# An antibody Fv against a Stork_head domain-containing protein

Our target was a Stork_head domain-containing protein from Cyclophyllidea.

Target sequence: MRLEEVIFQVICQVNMLEPTCSESRLYGHLANIYAEMQSHLPPRQSVYAAISALIKSGLIYYCGKSQQSHSELVVNDIEG

Starting Fv, numbered sequentially along each chain: VH: DVQLQESGPSLVKPSQTLSLTCSVTGDPISSKSWSWIRKFPGNRLEYMGFVTKSGKTNYNPSLKSRISITRDTSKNQYYLDLNSVTTEDTATYYCANLQLDYWGQGTLVTVSA VL: DIVLTQSPATLSVTPGNSVSLSCRASQSVSDILHWYQQKSHESPRLLIKYADELESGIPSRFSGSGSGTDFTLSINSVETEDFGMYFCQQTSRKPWTFGGGTKLEIK

Computed backbone of the complex, before any changes:
Amino acid sequence: MRLEEVIFQVICQVNMLEPTCSESRLYGHLANIYAEMQSHLPPRQSVYAAISALIKSGLIYYCGKSQQSHSELVVNDIEG
Amino acid sequence: DVQLQESGPSLVKPSQTLSLTCSVTGDPISSKSWSWIRKFPGNRLEYMGFVTKSGKTNYNPSLKSRISITRDTSKNQYYLDLNSVTTEDTATYYCANLQLDYWGQGTLVTVSA
Amino acid sequence: DIVLTQSPATLSVTPGNSVSLSCRASQSVSDILHWYQQKSHESPRLLIKYADELESGIPSRFSGSGSGTDFTLSINSVETEDFGMYFCQQTSRKPWTFGGGTKLEIK
């Protein structure tokens, strides 16, 4: 499964319970997923590139203020 | 909210198996992945291995033939077994989650005749 | 194995001053490097993850920087509660490894 698809699924899961997904929350989920796959944790640059691609495609967007995290991720609910 | 507590013997003889328990409260152990770490005299830390949500394990190769990490989801506990110990295994042993943001208090295990 | 070399081994500082602690990796770990504090008779505490991301509940006087092989933990205006050991850890490649630590002590 591609990194973009993994990230999108994680943000979707978090958004079912919370209005936004912080990058910290996302990385915690990714750590567990990649440990389960017995694979190396992706570098943050790869994660950021995948997030950028998801935003560009209209599947997710950044919102919120730079308080605890510099970005909060939300799944776009307009038929995605 | 998640709390971890190590338990087990404080003294183990050479050639025996070191067996430790980590009791977890606040979350089901099946919801996360869990680690064992040890700290040797002289402040050297070693990551020993982890067990995943599905029960898969990953061990430091330096310990692979001697280490076993297992769990009992009904007791909300996971375990460390380290076989054939020597005095070089004397350390403080910690349980923690995979990301190491929740740690137990640590338990000192001395290996001595 | 990826070796993490921390320097200096011991750093003496007067409270109120700022310090920087170094962690150098034997090969690139990208940004997958984390910092921990351990005070006497306590368990390690996660401070910084992914080189520069401050863990929730950690005071803002702590910050991290770096990528690749050279990483820095900075403490702006050291407080008495900050004295203790500081470790870096990489989780880029298995086995996951820690640095040898830097002891931060009162001058």
């Amino acid at each position: 499964m591609r990194l973009e698809e993994v990230i999108f699924q994680v943000i979707c899961q978090v958004n079912m319970l919370e209005p936004t997904c912080s990058e910290s929350r996302l990385y915690g989920h990714l750590a567990n997923i990649y440990a389960e796959m017995q694979s190396h944790l992706p570098p943050r640059q790869s994660v950021y590139a995948a997030i950028s691609a998801l935003i560009k495609s209209g599947l997710i967007y950044y919102c919120g203020k730079s308080q605890q995290s510099h970005s909060e991720l939300v799944v776009n609910d307009i038929e995605g | 909210d998640v709390q971890l507590q190590e338990s087990g013997p404080s003294l183990v003889k050479p050639s025996q198996t070191l067996s430790l328990t980590c009791s977890v409260t606040g979350d089901p152990i099946s919801s996360k992945s869990w680690s064992w770490i040890r700290k040797f005299p002289g402040n050297r830390l070693e990551y020993m291995g982890f067990v995943t949500k599905s029960g898969k394990t990953n061990y430091n190769p330096s310990l692979k033939s001697r280490i076993s990490i297992t769990r009992d989801t009904s007791k909300n506990q996971y375990y460390l077994d380290l076989n054939s110990v020597t005095t070089e295994d004397t350390a403080t042993y910690y349980c923690a989650n995979l990301q190491l943001d929740y740690w137990g208090q640590g338990t000192l295990v001395t290996v001595s005749a | 194995d990826i070796v993490l070399t921390q320097s200096p081994a011991t750093l003496s500082v007067t409270p109120g001053n700022s310090v920087s602690l170094s962690c150098r990796a034997s090969q690139s770990v990208s940004d997958i490097l984390h910092w921990y504090q351990q005070k006497s008779h306590e368990s390690p505490r996660l401070l910084i993850k992914y080189a520069d991301e401050l863990e929730s509940g950690i005071p803002s006087r702590f910050s991290g920087s770096g990528s690749g092989t050279d990483f820095t933990l900075s403490i702006n205006s050291v407080e008495t509660e900050d004295f203790g050991m500081y470790f870096c850890q990489q989780t880029s490649r298995k086995p996951w490894t820690f640095g040898g630590g830097t002891k931060l002590e009162i001058k």

Every structure and binding effect here was inferred by computation, not observed.

## The helix bearing target N32 and E36

When VH S54N+N58A was introduced in round one, the predicted complex was far weaker than the starting design, our reference. S54 had hydrogen-bonded to target E36 through backbone and side chain, and N58 to target Q38. The variant had no reliable pose, so either change could have been responsible.

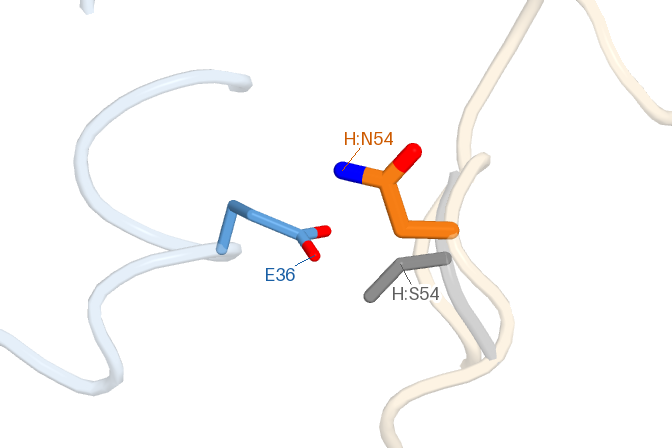
VH S54N overlaid on the reference pose near target E36, with the old side chain gray, the new one orange and the target blue. Throughout, dashed lines are the polar contacts of just the one model drawn; only those that persist from model to model count as bonds in the text.

In round two's variant, VH S33H plus VL R93T, modelled binding was much weaker than in the reference. VH S33 had hydrogen-bonded to target N32, and VL R93 had rested against target H40. Histidine may have been too bulky there, but no convincing complex emerged.

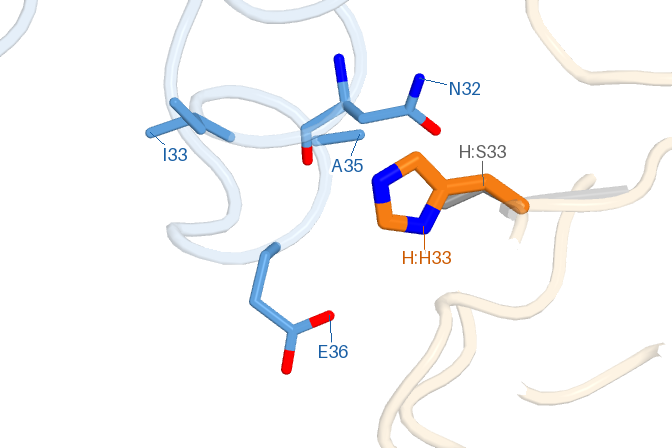
VH S33H overlaid on the reference pose beside target N32, A35 and E36.

Predicted affinity for VH T52S plus VL D31R, round three, went down sharply. VH T52 had packed against target A35 and E36, hydrogen-bonding to the latter, while VL D31 had formed a salt bridge with target R44. The pose became uncertain, perhaps because arginine now faced arginine.

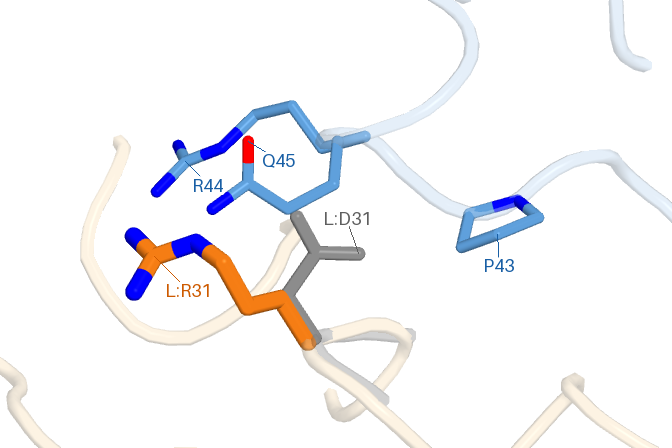
VL D31R overlaid on the reference pose beside target P43, R44 and Q45.

In round four's model, VH T52I plus VL Y50F appeared to leave the Fv far worse at binding. Both mutations removed a hydroxyl: one had bonded to target E36, and the other belonged to a tyrosine lying against target R44. No new contacts could be assigned.

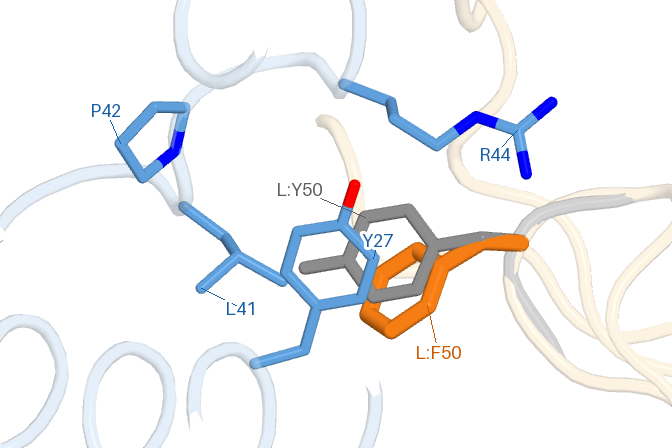
VL Y50F overlaid on the reference pose near target Y27, L41 and R44.

With VH T52V plus VL K49R in round five, the computed complex was again much weaker. Valine kept threonine's shape but lacked its hydroxyl for target E36. VL K49, a framework residue, had only grazed target S24. The variant could not be placed reliably.

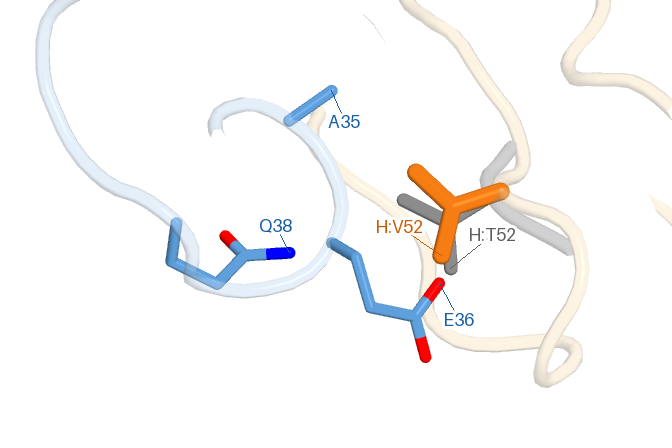
VH T52V with target A35, E36 and Q38.

## The central helix and the loop before target R44

Round six's variant, VH S54V plus VL I32L, was predicted to bind far more weakly than the reference. Valine could not supply the serine's side-chain bond to target E36, and leucine reshaped a residue that had leaned on target L41 and P43. The resulting pose was unresolved.

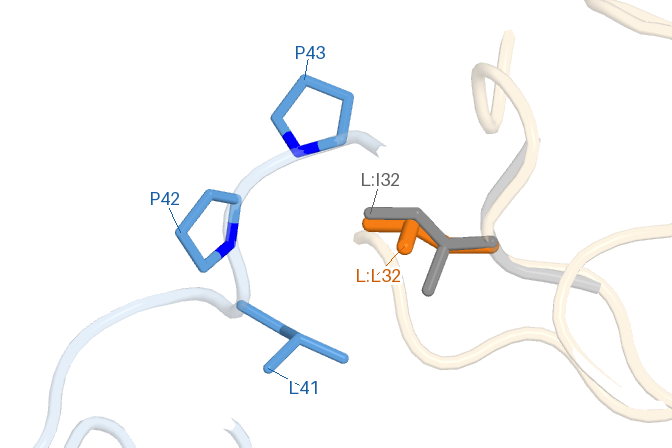
VL I32L overlaid on the reference pose beside target L41, P42 and P43.

Expected affinity for VH S33R+F50M, round seven, fell. A long arginine replaced the serine bonded to target N32, and a flexible methionine replaced the ring against target A35. Crowding at position 33 would also fit round two, though neither variant gave a dependable structure.

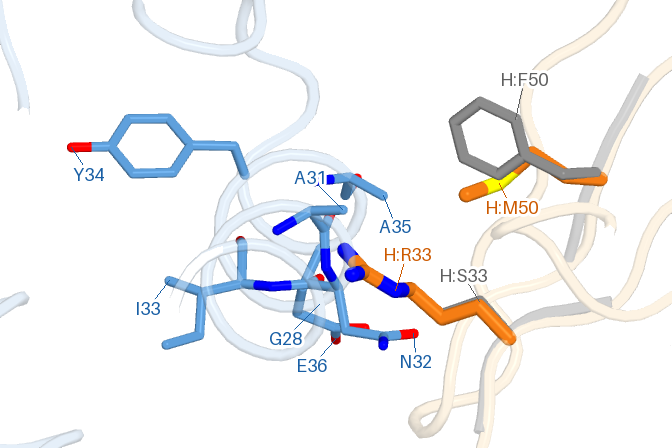
VH S33R+F50M overlaid on the reference pose along target G28 to E36.

In round eight's model, VL Y50A+E53P left the Fv much worse at binding. The original side chains had packed against target R44 and Y27, respectively. Alanine offered little surface and proline may have strained the loop, but the binding mode remained unclear.

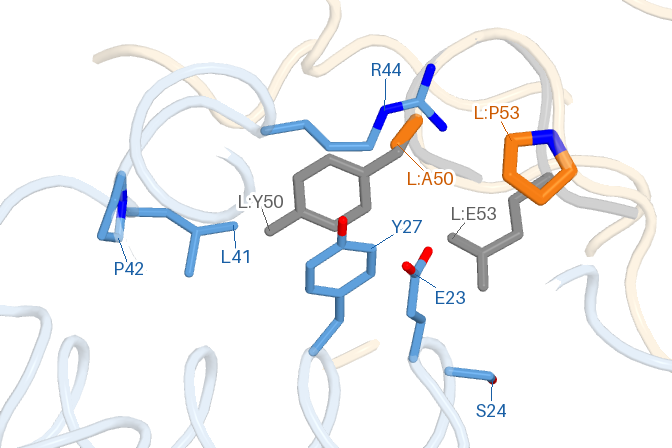
VL Y50A+E53P overlaid on the reference pose near target E23, Y27 and R44.

## The VL face and neighboring VH loops

When VL K49W+K94T was introduced in round nine, the predicted complex was tighter, and this became the reference. Where lysine had brushed target S24, tryptophan packed against both S24 and Y27. Position 94 stayed marginal, with T94 just reaching target H40. The broad aromatic ring seemed the likelier contributor, although it was never tested alone.

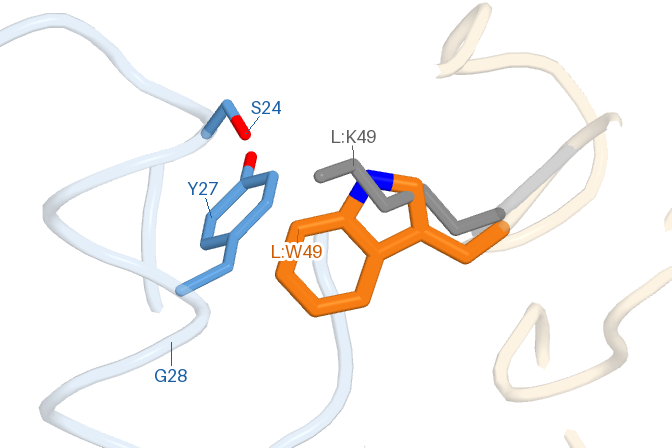
VL K49W with target S24, Y27 and G28.

In round ten's variant, VH K32N plus VL I32A, modelled binding was stronger than in the reference, so we carried both forward. VH K32 had scarcely reached target N32, whereas the new asparagine hydrogen-bonded to it. VL A32 gave up the packing on target L41, and VL Y50 lost a bond to the backbone of target P42. The new amide pairing may have outweighed those losses.

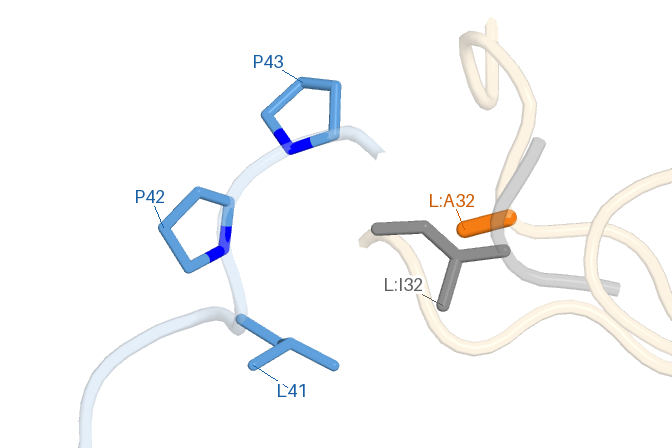
VL I32A with target L41, P42 and P43.

Predicted affinity for VH K53L plus VL D31K, round eleven, dropped steeply. VH K53 had packed on target N32 and bonded through its backbone to target E36. VL D31 had held target R44 by a salt bridge and a hydrogen bond. No trustworthy pose remained, and as in round three, charge repulsion was a plausible cause.

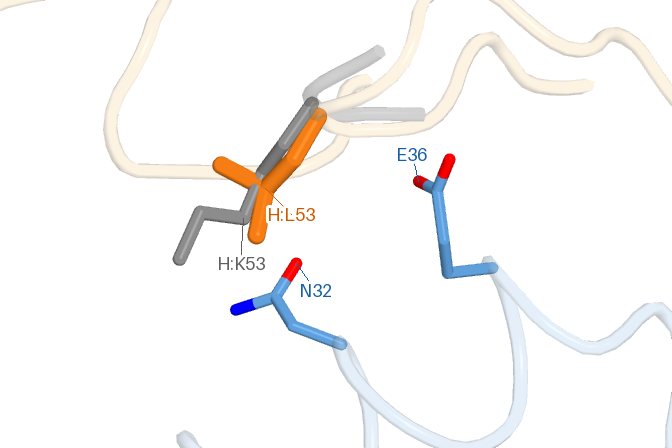
VH K53L overlaid on the reference pose beside target N32 and E36.

## CDR-L2 between target E23 and R44

In round twelve's model, VL Y50T+E53K appeared to make the Fv a better binder, and it became the reference. Threonine lost tyrosine's contact with target L41, but kept those with Y27 and R44 and added a side-chain hydrogen bond to R44. The phenylalanine and alanine tried earlier could not have made that bond.

VL E53 had by then been salt-bridged to target R44 and hydrogen-bonded to target Y48. Lysine traded those links for a salt bridge to target E23, while still packing on R44. Either mutation could have driven the gain.

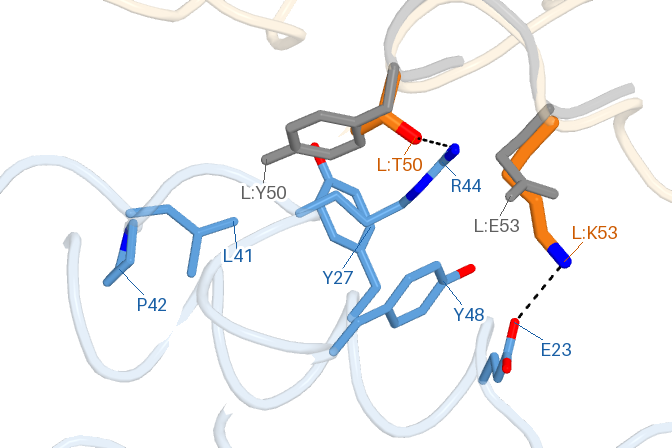
VL Y50T+E53K with target E23, Y27, R44 and Y48.

When VL K53D+R93M was introduced in round thirteen, the computed complex was weaker. Aspartate swapped the bridge to target E23 for one to R44. Methionine packed on target H40, which arginine had by then hardly touched, while VH Q99 lost its packing on target G28. Together with round twelve, this suggested that E23 was the more useful partner for VL position 53.

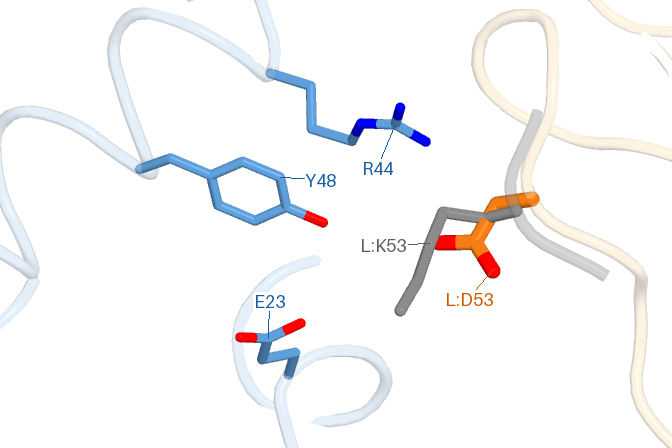
VL K53D with target E23, R44 and Y48.

## CDR-H2 and CDR-L1

Round fourteen's variant, VH K56R plus VL D31T, was predicted to bind far more weakly than the reference. VH R56 kept the bond to target E36's backbone and added packing on Q38. But VL T31 only skimmed target R44, losing aspartate's packing on P43 and R44 and its bonds to the backbone of R44 and Q45.

Nearby, VL S30 left target P43, VL T50 lost much of its hold on R44, and VL K53 sat close to that like charge. New contacts from VH L98 to target A35 and VL K53 to target Y48 evidently did not compensate. The aspartate seemed to have anchored this region.

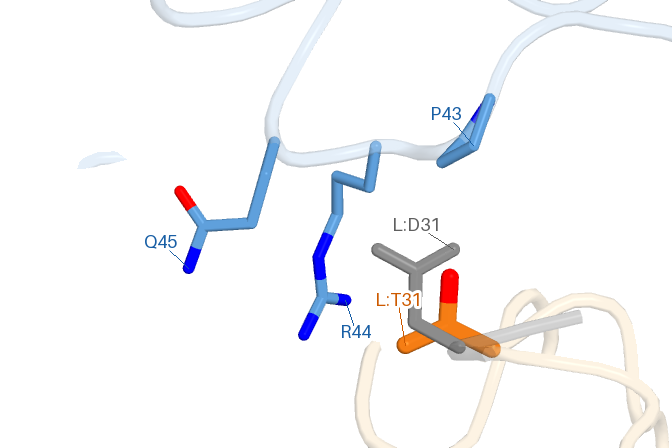
VL D31T with target P43, R44 and Q45.

Modelled affinity for VH T52V plus VL S30N, round fifteen, went down. VL N30 packed on target P43 as serine had. VH V52 kept its packing on target A35 and E36 but lost the hydrogen bond to E36, as did VH K56 with that residue's backbone. Since the serine variant had also fared poorly, position 52 may have needed both threonine's hydroxyl and its methyl, though each replacement came with another mutation.

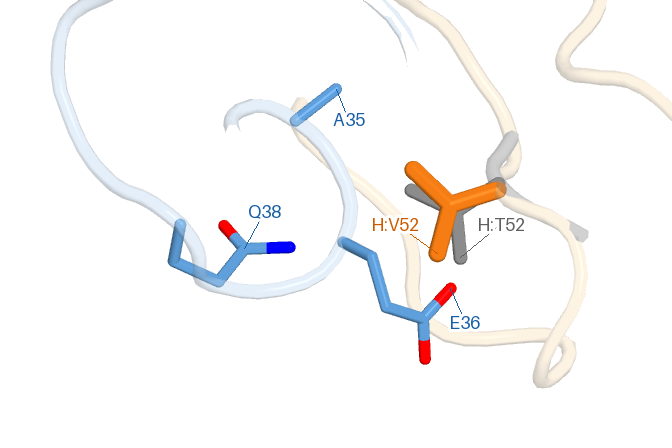
VH T52V with target A35, E36 and Q38.

## The whole interface

The best design was round twelve's, carrying VH K32N and VL I32A+K49W+Y50T+E53K+K94T. It had a confidently modelled interface and was predicted to bind far better than the start.

Final sequence: VH: DVQLQESGPSLVKPSQTLSLTCSVTGDPISSNSWSWIRKFPGNRLEYMGFVTKSGKTNYNPSLKSRISITRDTSKNQYYLDLNSVTTEDTATYYCANLQLDYWGQGTLVTVSA VL: DIVLTQSPATLSVTPGNSVSLSCRASQSVSDALHWYQQKSHESPRLLIWTADKLESGIPSRFSGSGSGTDFTLSINSVETEDFGMYFCQQTSRTPWTFGGGTKLEIK

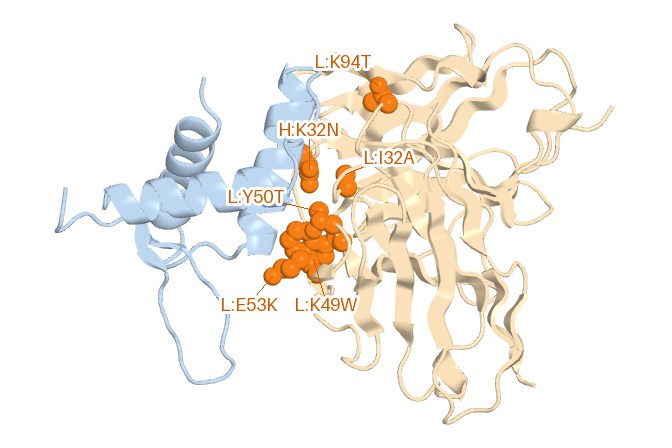
The final complex, with the target pale blue, the binder pale orange and the mutated side chains as orange spheres.

So what did this target want? With mutations always paired, individual preferences remained inferences. On VH, the predictions favored compact polar side chains: N32 and S33 for target N32, and T52 and S54 for target E36. Around them, VH F50, L98 and Q99 covered the helix's small residues, G28, A31 and A35.

On VL, they favored aromatic W49 against target S24 and Y27, positive K53 for target E23, and D31, T50 and D52 around target R44, offering carboxylates and a hydroxyl. Large side chains at VL 32 and 94 appeared dispensable. They disfavored bulk at VH 33, losing the hydroxyls at VH 52 and 54, and replacing VL D31, whether with a positive residue or with threonine.